Changing an antibody interface against molybdopterin-guanine dinucleotide biosynthesis protein B

The target is molybdopterin-guanine dinucleotide biosynthesis protein B from Acidobacteriota, possibly one domain of it: MRIIVGGLGRKTGKTTLVCRIIALSRDRQWTAVKISHHQPPGGAPYSLQADDAAGDTRRFREAGAHRTFWLQGDLASALPDLKALLADTPNWIVESGAALRHLEHDFALLAVDPAHIEDEKVLGLLDRGEVDG

The starting binder is an antibody Fv, made of the variable domains of a heavy chain (HC) and a light chain (LC): VH: QVQLQESGAEVMKPGASVKISCKATGYEFLDYDMEWVKQRPGHGLEWIGEILLLFDVSYYNEKFKGKATFTADTSSNTAYMQLSSLTSEDSAVYYCARDGEGMDYWGQGTTLTVSS VL: DIELTQSPATLSVTPGDSVSLSCRASQSIGNDLHWYQQKSHESPRLLIKYATQSESGIPSRFSGSGSGTDFTLSINSVETEDFGMYFCQQDQSYPDTFGGGTKLEIK

This is the structural model for those sequences.
């Protein structure tokens, strides 16, 4: 099971949605990845590391994720290492809207602010099947 | 090298419309949102809104709804902002900025002068 | 809208002085506060993100602190290149807002 979770705007609850999916599917061994534009250590263009100390990756583990990773920096630069990580896992979930362009996946979910749920552009995305909910 | 190159300065008459461009190079255009910011002397910086380029979804500051419209051309990695029904209050420097974590890269600014 | 109040409006210092710039939010914004520098005739430059995290390439004399409603940008041993405007900005909730700015100028 390969899932991408993005958000339409700020503070739409992406992390909470990832955690709910993991908790509802505890019979799967999830590899959960958060992608952020944080400055990686040492000025590298990206870093990808196992990290259960960050607030959001800790939440993934507490929800039942078997492995958690934090990708910091530029996603496009990190793709070979990210793809290699995910290729060895049967179940993964990635918190990143940008990953939709770069990763083959089974489901794509968008977290939306309830105040914007009736936006015609957002409803058009759902109707065209570009995202699964 | 990440770079945002805006279109050149504009001198416009009241009631006209103008379209400011912001060409992005050095990164994956659709991986980042684009912000638009207005700066007038004595009024500081004002957030106009943003476009989520991946989804072609825009969020506007209420003050600029009906004034500003965001579009983009993904084939040329260029974002656009159109300002309509120009008045002297629209005279300002307009910036595009990439939304990484904070606005990490800014265009050079487009000076708009609206005069009769 | 979340109002950001920066103080002082102007700060006159001699190179080598250490200074602190204040930004106060009208409601809690967690750590969703960013600091920018704008020199004369230039675009803003991101200095500090998420209240405390230095952007790549920013000199170590710049540091940020605070959370919730009270935020501080500190400059240890001001250099001549540091004079200009400093703005705080929040993106906790729409619309994004900026503070009115602090002008750092030579005494």
């Amino acid at each position: 099971m390969r899932i991408i979770v993005g958000g339409l705007g700020r503070k739409t609850g992406k992390t909470t949605l990832v955690c709910r999916i993991i908790a509802l599917s505890r019979d799967r061994q999830w590899t959960a990845v958060k992608i952020s534009h944080h400055q990686p250590p040492g000025g590298a263009p990206y870093s990808l590391q196992a990290d259960d100390a960050a607030g959001d990756t800790r939440r993934f583990r507490e929800a039942g994720a078997h492995r958690t990773f934090w990708l910091q920096g530029d996603l496009a630069s990190a793709l070979p290492d990210l793809k290699a990580l995910l290729a060895d896992t049967p179940n993964w979930i990635v918190e990143s809207g940008a990953a939709l362009r770069h990763l083959e996946h089974d489901f794509a979910l968008l977290a939306v602010d309830p105040a914007h749920i009736e936006d015609e552009k957002v409803l058009g995305l759902l109707d065209r099947g570009e995202v699964d909910g | 090298q990440v770079q945002l190159q805006e279109s050149g300065a504009e001198v416009m008459k009241p009631g006209a419309s103008v379209k400011i461009s912001c060409k992005a190079t050095g990164y994956e255009f659709l991986d980042y949102d684009m912000e638009w910011v207005k700066q007038r002397p004595g009024h500081g910086l004002e957030w106009i809104g943003e476009i989520l380029l991946l989804f072609d979804v825009s969020y506007y500051n209420e003050k600029f709804k009906g004034k500003a419209t965001f579009t983009a051309d993904t084939s040329s990695n260029t974002a656009y902002m159109q300002l309509s029904s120009l008045t002297s209050e629209d005279s300002a420097v307009y910036y595009c900025a990439r939304d990484g974590e904070g606005m990490d890269y800014w265009g050079q600014g487009t000076t708009l002068t609206v005069s009769s | 809208d979340i109002e950001l109040t920066q103080s002082p409006a102007t700060l006159s210092v001699t190179p080598g002085d250490s200074v602190s710039l204040s930004c106060r939010a009208s409601q809690s914004i967690g750590n969703d506060l960013h600091w920018y520098q704008q020199k004369s005739h230039e675009s803003p430059r991101l200095l500090i993100k998420y209240a405390t995290q230095s952007e790549s390439g920013i000199p170590s004399r710049f540091s940020g602190s605070g959370s919730g409603t009270d935020f501080t940008l500190s400059i240890n041993s001001v250099e001549t290149e540091d004079f200009g405007m400093y703005f705080c900005q929040q993106d906790q909730s729409y619309p994004d807002t900026f503070g009115g700015g602090t002008k750092l100028e030579i005494k």

Residues are numbered sequentially along each chain, not by an antibody scheme. Binder residues carry HC or LC, and unprefixed residues belong to the target. All structures and binding effects here are computational estimates, and confirming them would take experiments.

The site mixes positive charge with nonpolar surface. One target loop presents Leu8, Gly9, Arg10 and Lys11, and another presents His37, His38 and Gln39. Helices contribute Ala98, Leu100, Arg101, His102, Lys121 and Leu125. In the starting model, CDR-H1 lies against Arg101 and His102, CDR-H2 covers the leucines, and CDR-H3 reaches His37 and His38. Acidic residues from both chains gather around Arg10. Each variant below is made from, and compared with, the best design so far, called the parent.

1. HC D56L + LC Y94Q is expected to hurt binding. In the parent, HC Asp56 in CDR-H2 forms a salt bridge with Lys121, while LC Tyr94 in CDR-L3 rests against Gly9 and Arg10 and hydrogen-bonds to the Arg10 backbone. The new leucine finds no lasting partner, and the glutamine only grazes Arg10. Farther away, HC Asp31 loses its packing with His102, and HC Glu101 loses contact with Ser36 and a hydrogen bond to the His37 backbone. Both changes remove interactions, so the cost cannot be assigned to either. The starting design remains the parent.

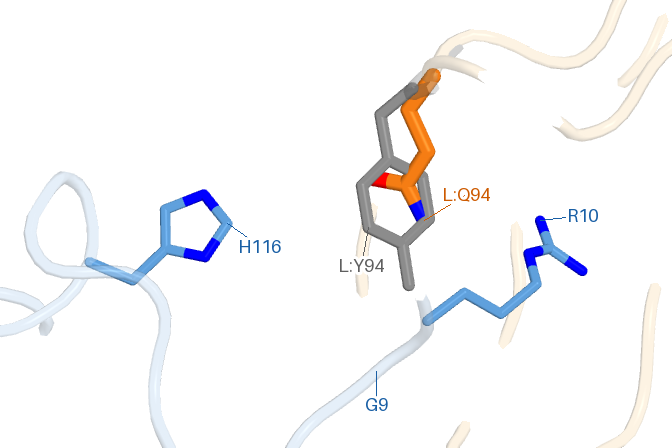
LC Y94Q beside target Gly9, Arg10 and His116, with the old side chain in gray, the new one in orange and target residues in blue. Each close-up shows one of several predicted models, with close polar atoms joined by dashes; the discussion ignores those that don't recur across predictions.

2. HC D31L is expected to hurt badly. HC Asp31 in CDR-H1 does several jobs: it pairs with Arg101, hydrogen-bonds to His102, and fits against Ala98 and His102. Leucine has a similar branched shape, but carries no charge and cannot hydrogen-bond through its side chain. The variant cannot be placed reliably on the target, so there are no new contacts to interpret. A reasonable inference is that this spot depends on the carboxylate, and the aspartate stays.

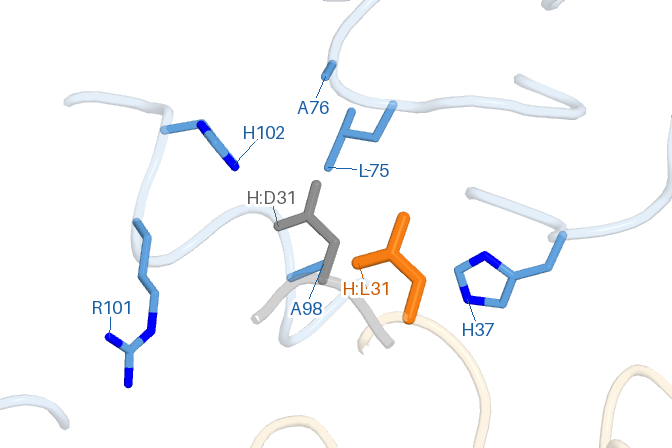
HC D31L with target His37, Leu75, Ala76, Ala98, Arg101 and His102.

3. LC Y94R is expected to hurt. The tyrosine's packing against Gly9 and Arg10 and its hydrogen bond to the backbone give way to a positive charge close to Arg10, which is itself positive. HC Tyr59 also loses its packing with Leu8. Repulsion probably contributes, but neutral glutamine also failed to reproduce the tyrosine's contacts in variant 1. The explanation that covers both is that the aromatic ring and its hydroxyl fit this loop well. The change is dropped.

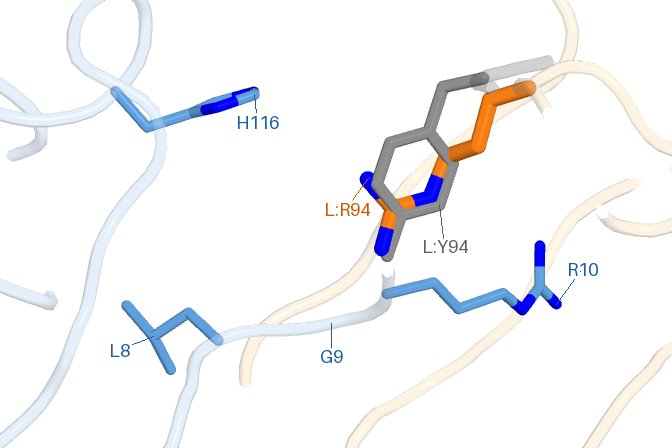
LC Y94R with target Leu8, Gly9, Arg10 and His116.

4. LC E55M is expected to help. LC Glu55 in CDR-L2 has no persistent contact with the target, and methionine just reaches Gln39. Meanwhile, HC Glu101 gives up its packing with His38. These small shifts do not explain the gain well. One possibility is that an unpaired charge at the edge of the interface is costly to shield from water, a cost that neutral, flexible methionine avoids. This variant becomes the parent.

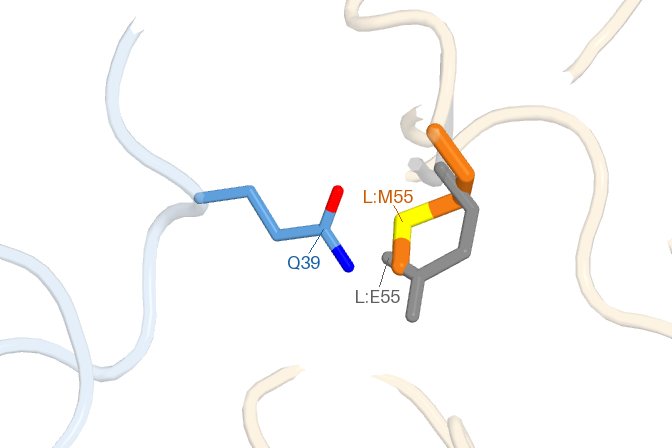
LC E55M with target Gln39.

5. HC E28S + HC D56G is expected to hurt. In the parent, HC Glu28 in CDR-H1 lies against Ala76 and forms a salt bridge with Arg101. Serine still hydrogen-bonds to Arg101, but lacks the charge and no longer reaches Ala76. Glycine at HC 56 gives up the Lys121 salt bridge and makes no stable contact in its place. Removing acids from a positively charged surface is a plausible cause, although the pairing hides how much each matters. Neither change is kept.

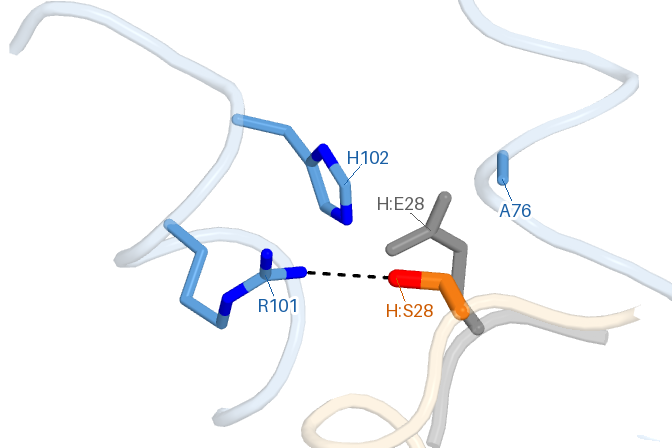
HC E28S with target Ala76, Arg101 and His102.

6. HC L52M + LC D32L is also expected to hurt. At HC 52 in CDR-H2, methionine sits against Leu8 just as leucine does. At LC 32 in CDR-L1, aspartate forms a salt bridge with Lys11, whereas leucine does not settle against any target residue. The lost charge pair is the more visible suspect, but methionine could also fit less well while touching the same neighbor. The parent is unchanged.

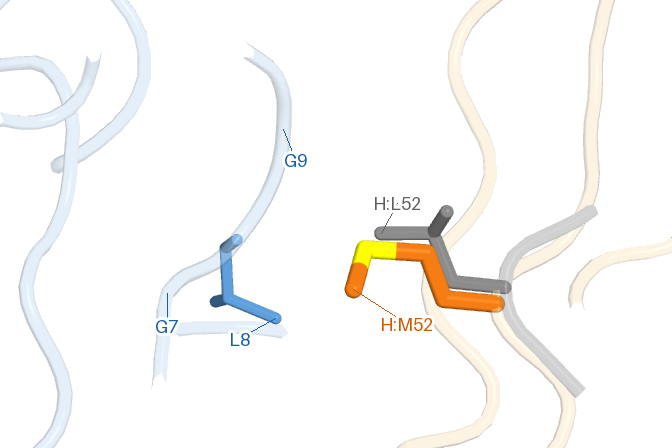
HC L52M with target Gly7, Leu8 and Gly9.

7. HC F55V + HC D56N is expected to hurt severely. HC Phe55 in CDR-H2 spans a hydrophobic patch formed by Leu8, Leu100, Leu110 and Leu125. Valine is nonpolar too, but so much smaller that it retains only Leu125. Next door, asparagine replaces the Lys121 salt bridge with a glancing contact. HC Glu28 gains packing with His102, which is not enough to compensate. Leaving the leucine patch underfilled probably accounts for much of the damage, though the valine is never tested alone. Both changes are discarded.

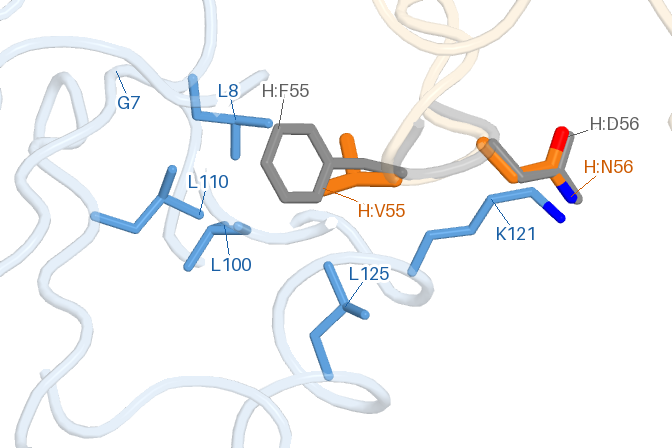
HC F55V + HC D56N with target Gly7, Leu8, Leu100, Leu110, Lys121 and Leu125.

8. HC G100A is expected to help. HC Gly100 in CDR-H3 only brushes His37, and the added methyl group turns this into proper packing. HC Asp56 also settles more closely against Lys121. Alanine may fill a small gap beside the histidine ring. Because it allows fewer backbone conformations than glycine, it may also steady the loop. The change joins LC E55M in the new parent.

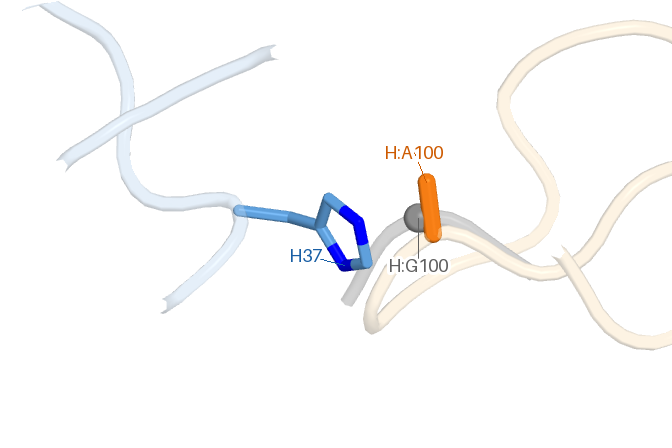
HC G100A with target His37.

9. HC Y59G is expected to hurt. HC Tyr59 in CDR-H2 hydrogen-bonds to the Leu8 backbone and lies against Leu8 and His116. Glycine leaves only a faint contact with His116. The loss also spreads: HC Asp56 no longer packs or pairs with Lys121, and LC Tyr94 loses Gly9. This suggests that the tyrosine both grips the target and helps position its neighbors. It stays in the parent.

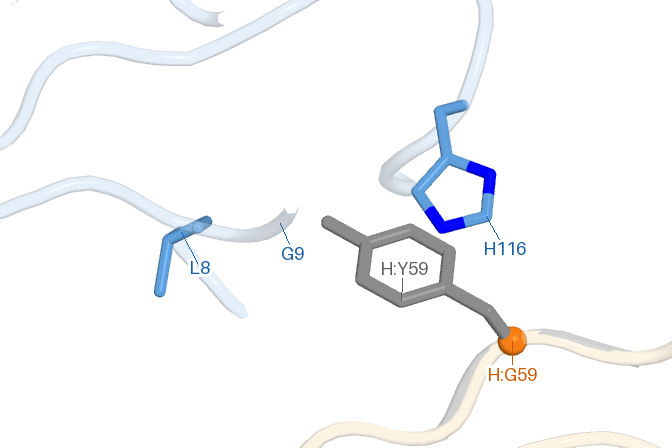
HC Y59G with target Leu8, Gly9 and His116.

10. LC S56I is expected to make little difference. LC Ser56 in CDR-L2 has only marginal contact with Gln39, while the larger isoleucine rests against Gln39 and Gly43. Elsewhere, HC Asp56 loses its packing with Lys121. The effects may cancel, or nonpolar contact with this polar loop may simply be worth little. Extra contact does not automatically improve a design, and the parent keeps its serine.

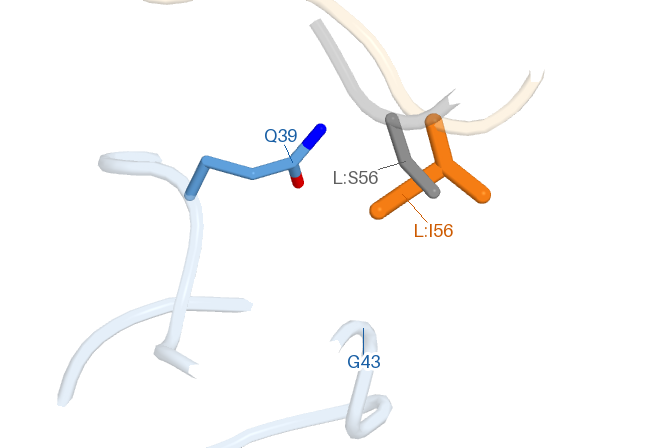
LC S56I with target Gln39 and Gly43.

11. For HC D56E, predicted binding is essentially unchanged. Aspartate packs and forms a salt bridge with Lys121, whereas glutamate, one methylene longer, keeps the charge but makes only slight contact. This is the first variant to alter HC 56 alone, and it suggests that the close salt bridge is dispensable, at least while the charge remains. It also cautions against blaming that lost bridge for variants 1, 5 and 7, each of which includes another change. Aspartate is retained.

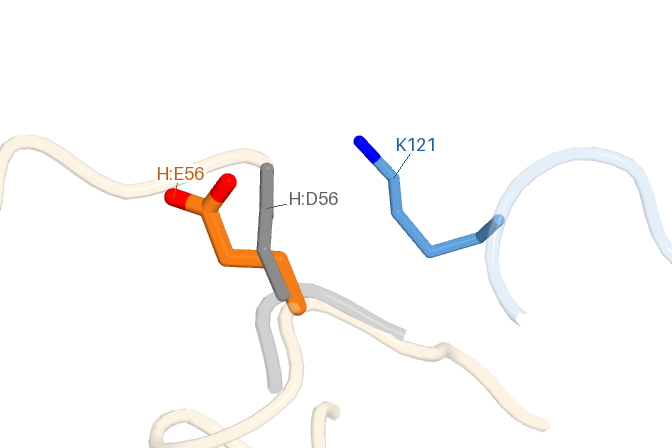
HC D56E with target Lys121.

12. HC L30M + LC S56D is expected to be roughly neutral. Methionine at HC 30 in CDR-H1 lies along Arg101, as leucine does, and both suit the nonpolar stretch of an arginine side chain. Aspartate at LC 56 trades serine's light touch on Gln39 for contact with Gly43, and HC Leu54 gains contact with Gly97. Unless opposing effects cancel, both changes are tolerated, which agrees with the indifference of LC 56 in variant 10. Neither is carried forward.

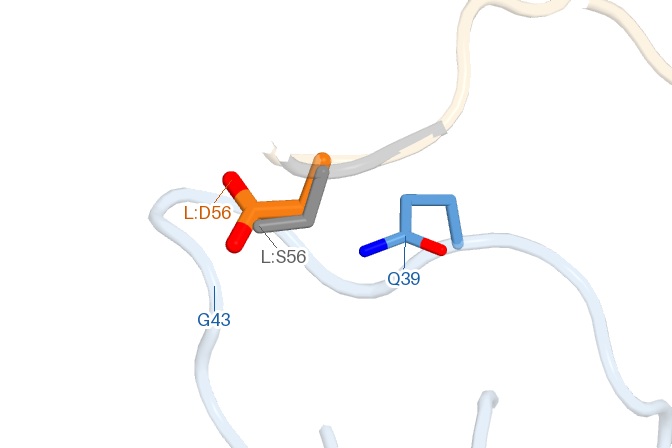
LC S56D with target Gln39 and Gly43.

13. HC L30I is expected to hurt. Isoleucine keeps leucine's contact with Arg101. HC Leu54 again gains Gly97, and HC Asp56 loses its packing with Lys121, but similar shifts occur in neutral variants, so the contacts do not explain the result. Isoleucine branches right next to the backbone, unlike leucine or methionine, and that shape may sit less comfortably in this loop. The leucine stays.

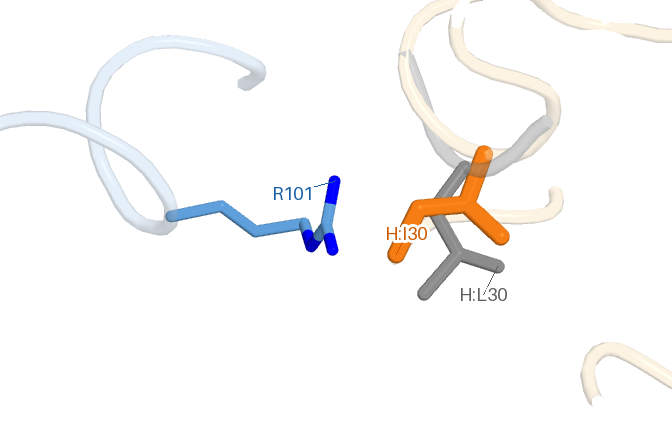
HC L30I with target Arg101.

14. HC D31Y is expected to hurt greatly. As with leucine in variant 2, no trustworthy binding arrangement emerges. Tyrosine can hydrogen-bond, but it cannot replace aspartate's salt bridge to Arg101, and its ring may be too bulky for the space by Ala98 and His102. Together, these variants suggest that HC 31 needs a compact, negatively charged side chain. The parent is kept.

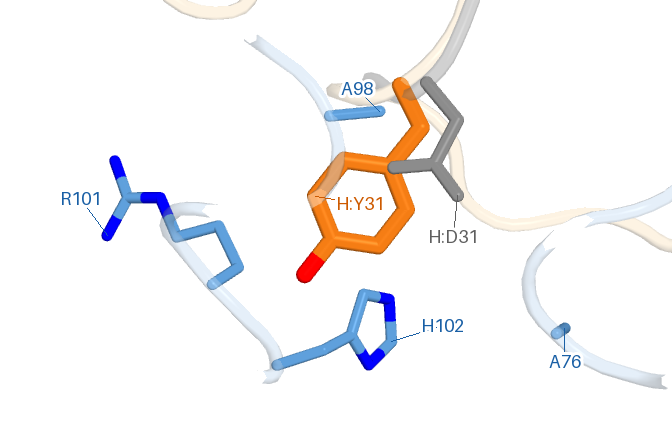
HC D31Y with target Ala76, Ala98, Arg101 and His102.

15. HC E101G + LC Q53E is expected to help. In the parent, HC Glu101 in CDR-H3 lies against Ser36 and His37 and hydrogen-bonds to the His37 backbone. Glycine retains only a trace of contact with His37, and HC Ala100 loses its packing there too, as does HC Asp56 with Lys121. The light chain, however, gains. LC Glu53 in CDR-L2 keeps glutamine's hydrogen bond to His38, adds packing with His38 and Gln39, and hydrogen-bonds to the Gln39 backbone. The framework residue LC Lys49 now touches and hydrogen-bonds to Gln39, and the LC Asp91 backbone hydrogen-bonds to Arg10. Trimming CDR-H3 may let this target loop settle against the light chain, but neither change can be credited alone. Both enter the parent.

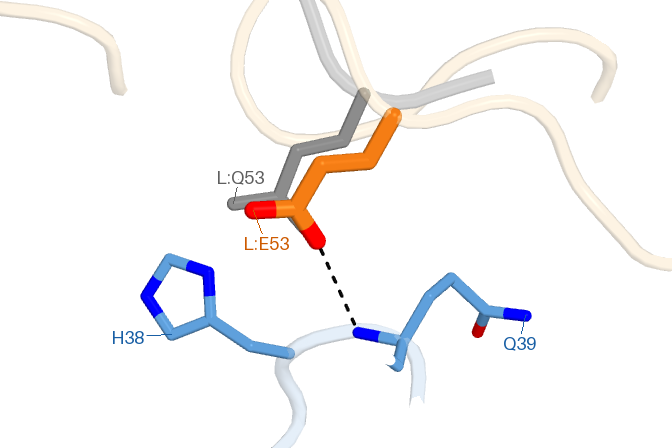
LC Q53E with target His38 and Gln39.

16. LC E53L is expected to hurt. Leucine still rests against His38, but it cannot make glutamate's hydrogen bonds to His38 and the Gln39 backbone, and it loses contact with Gln39. LC Lys49 loses its hydrogen bond to Gln39, and LC Met55 its packing with that residue. HC Ala100 regains His37, without making up the difference. LC 53 therefore appears to need a hydrogen-bonding side chain, though this does not show that glutamate alone beats glutamine. The glutamate stays.

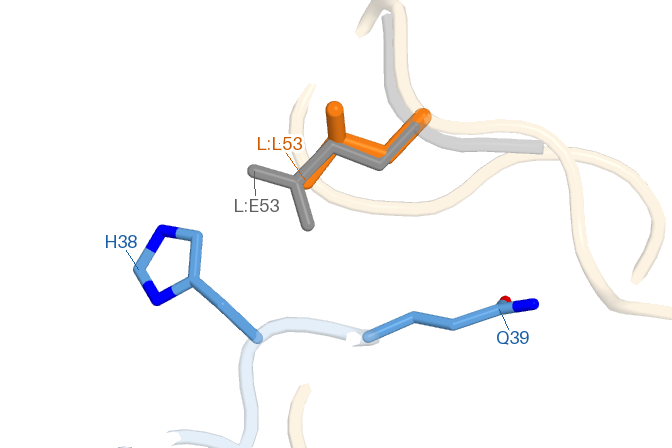
LC E53L with target His38 and Gln39.

The best design overall is variant 15, which carries HC G100A + HC E101G + LC Q53E + LC E55M: VH: QVQLQESGAEVMKPGASVKISCKATGYEFLDYDMEWVKQRPGHGLEWIGEILLLFDVSYYNEKFKGKATFTADTSSNTAYMQLSSLTSEDSAVYYCARDAGGMDYWGQGTTLTVSS VL: DIELTQSPATLSVTPGDSVSLSCRASQSIGNDLHWYQQKSHESPRLLIKYATESMSGIPSRFSGSGSGTDFTLSINSVETEDFGMYFCQQDQSYPDTFGGGTKLEIK

Its interface is modelled with confidence, and it is predicted to bind far better than the starting design.

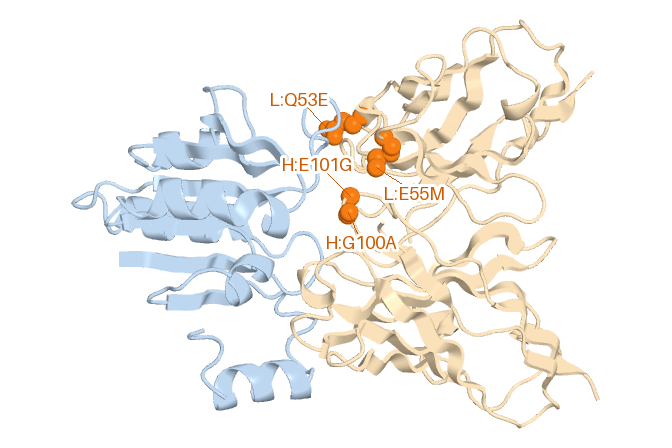
The whole final complex, with the target in pale blue, the binder in pale orange and side chains that differ from the start as orange spheres.

The predictions favor a binder that meets this target's positive residues with acids. The clearest case is HC Asp31 at Arg101 and His102, supported by HC Glu28. LC Asp32 pairs with Lys11, and HC Glu35, HC Glu50 and LC Asp96 surround Arg10, although the roles of these last three rest on the model alone. Large aromatic side chains are favored nearby: HC Phe55 over the leucine patch, and HC Tyr59 and LC Tyr94 along the loop from Leu8 to Arg10. At His37 to Gln39, the preferred combination is small residues at HC 100 and 101, hydrogen bonding from LC Glu53 and LC Lys49, and methionine at LC 55. LC 56 appears permissive, and HC 56 accepts either acid. The models argue against bulky neutral residues at HC 31, isoleucine at HC 30, a positive charge beside Arg10, leucine at LC 53, and shrinking the aromatic side chains that cover the target's leucines.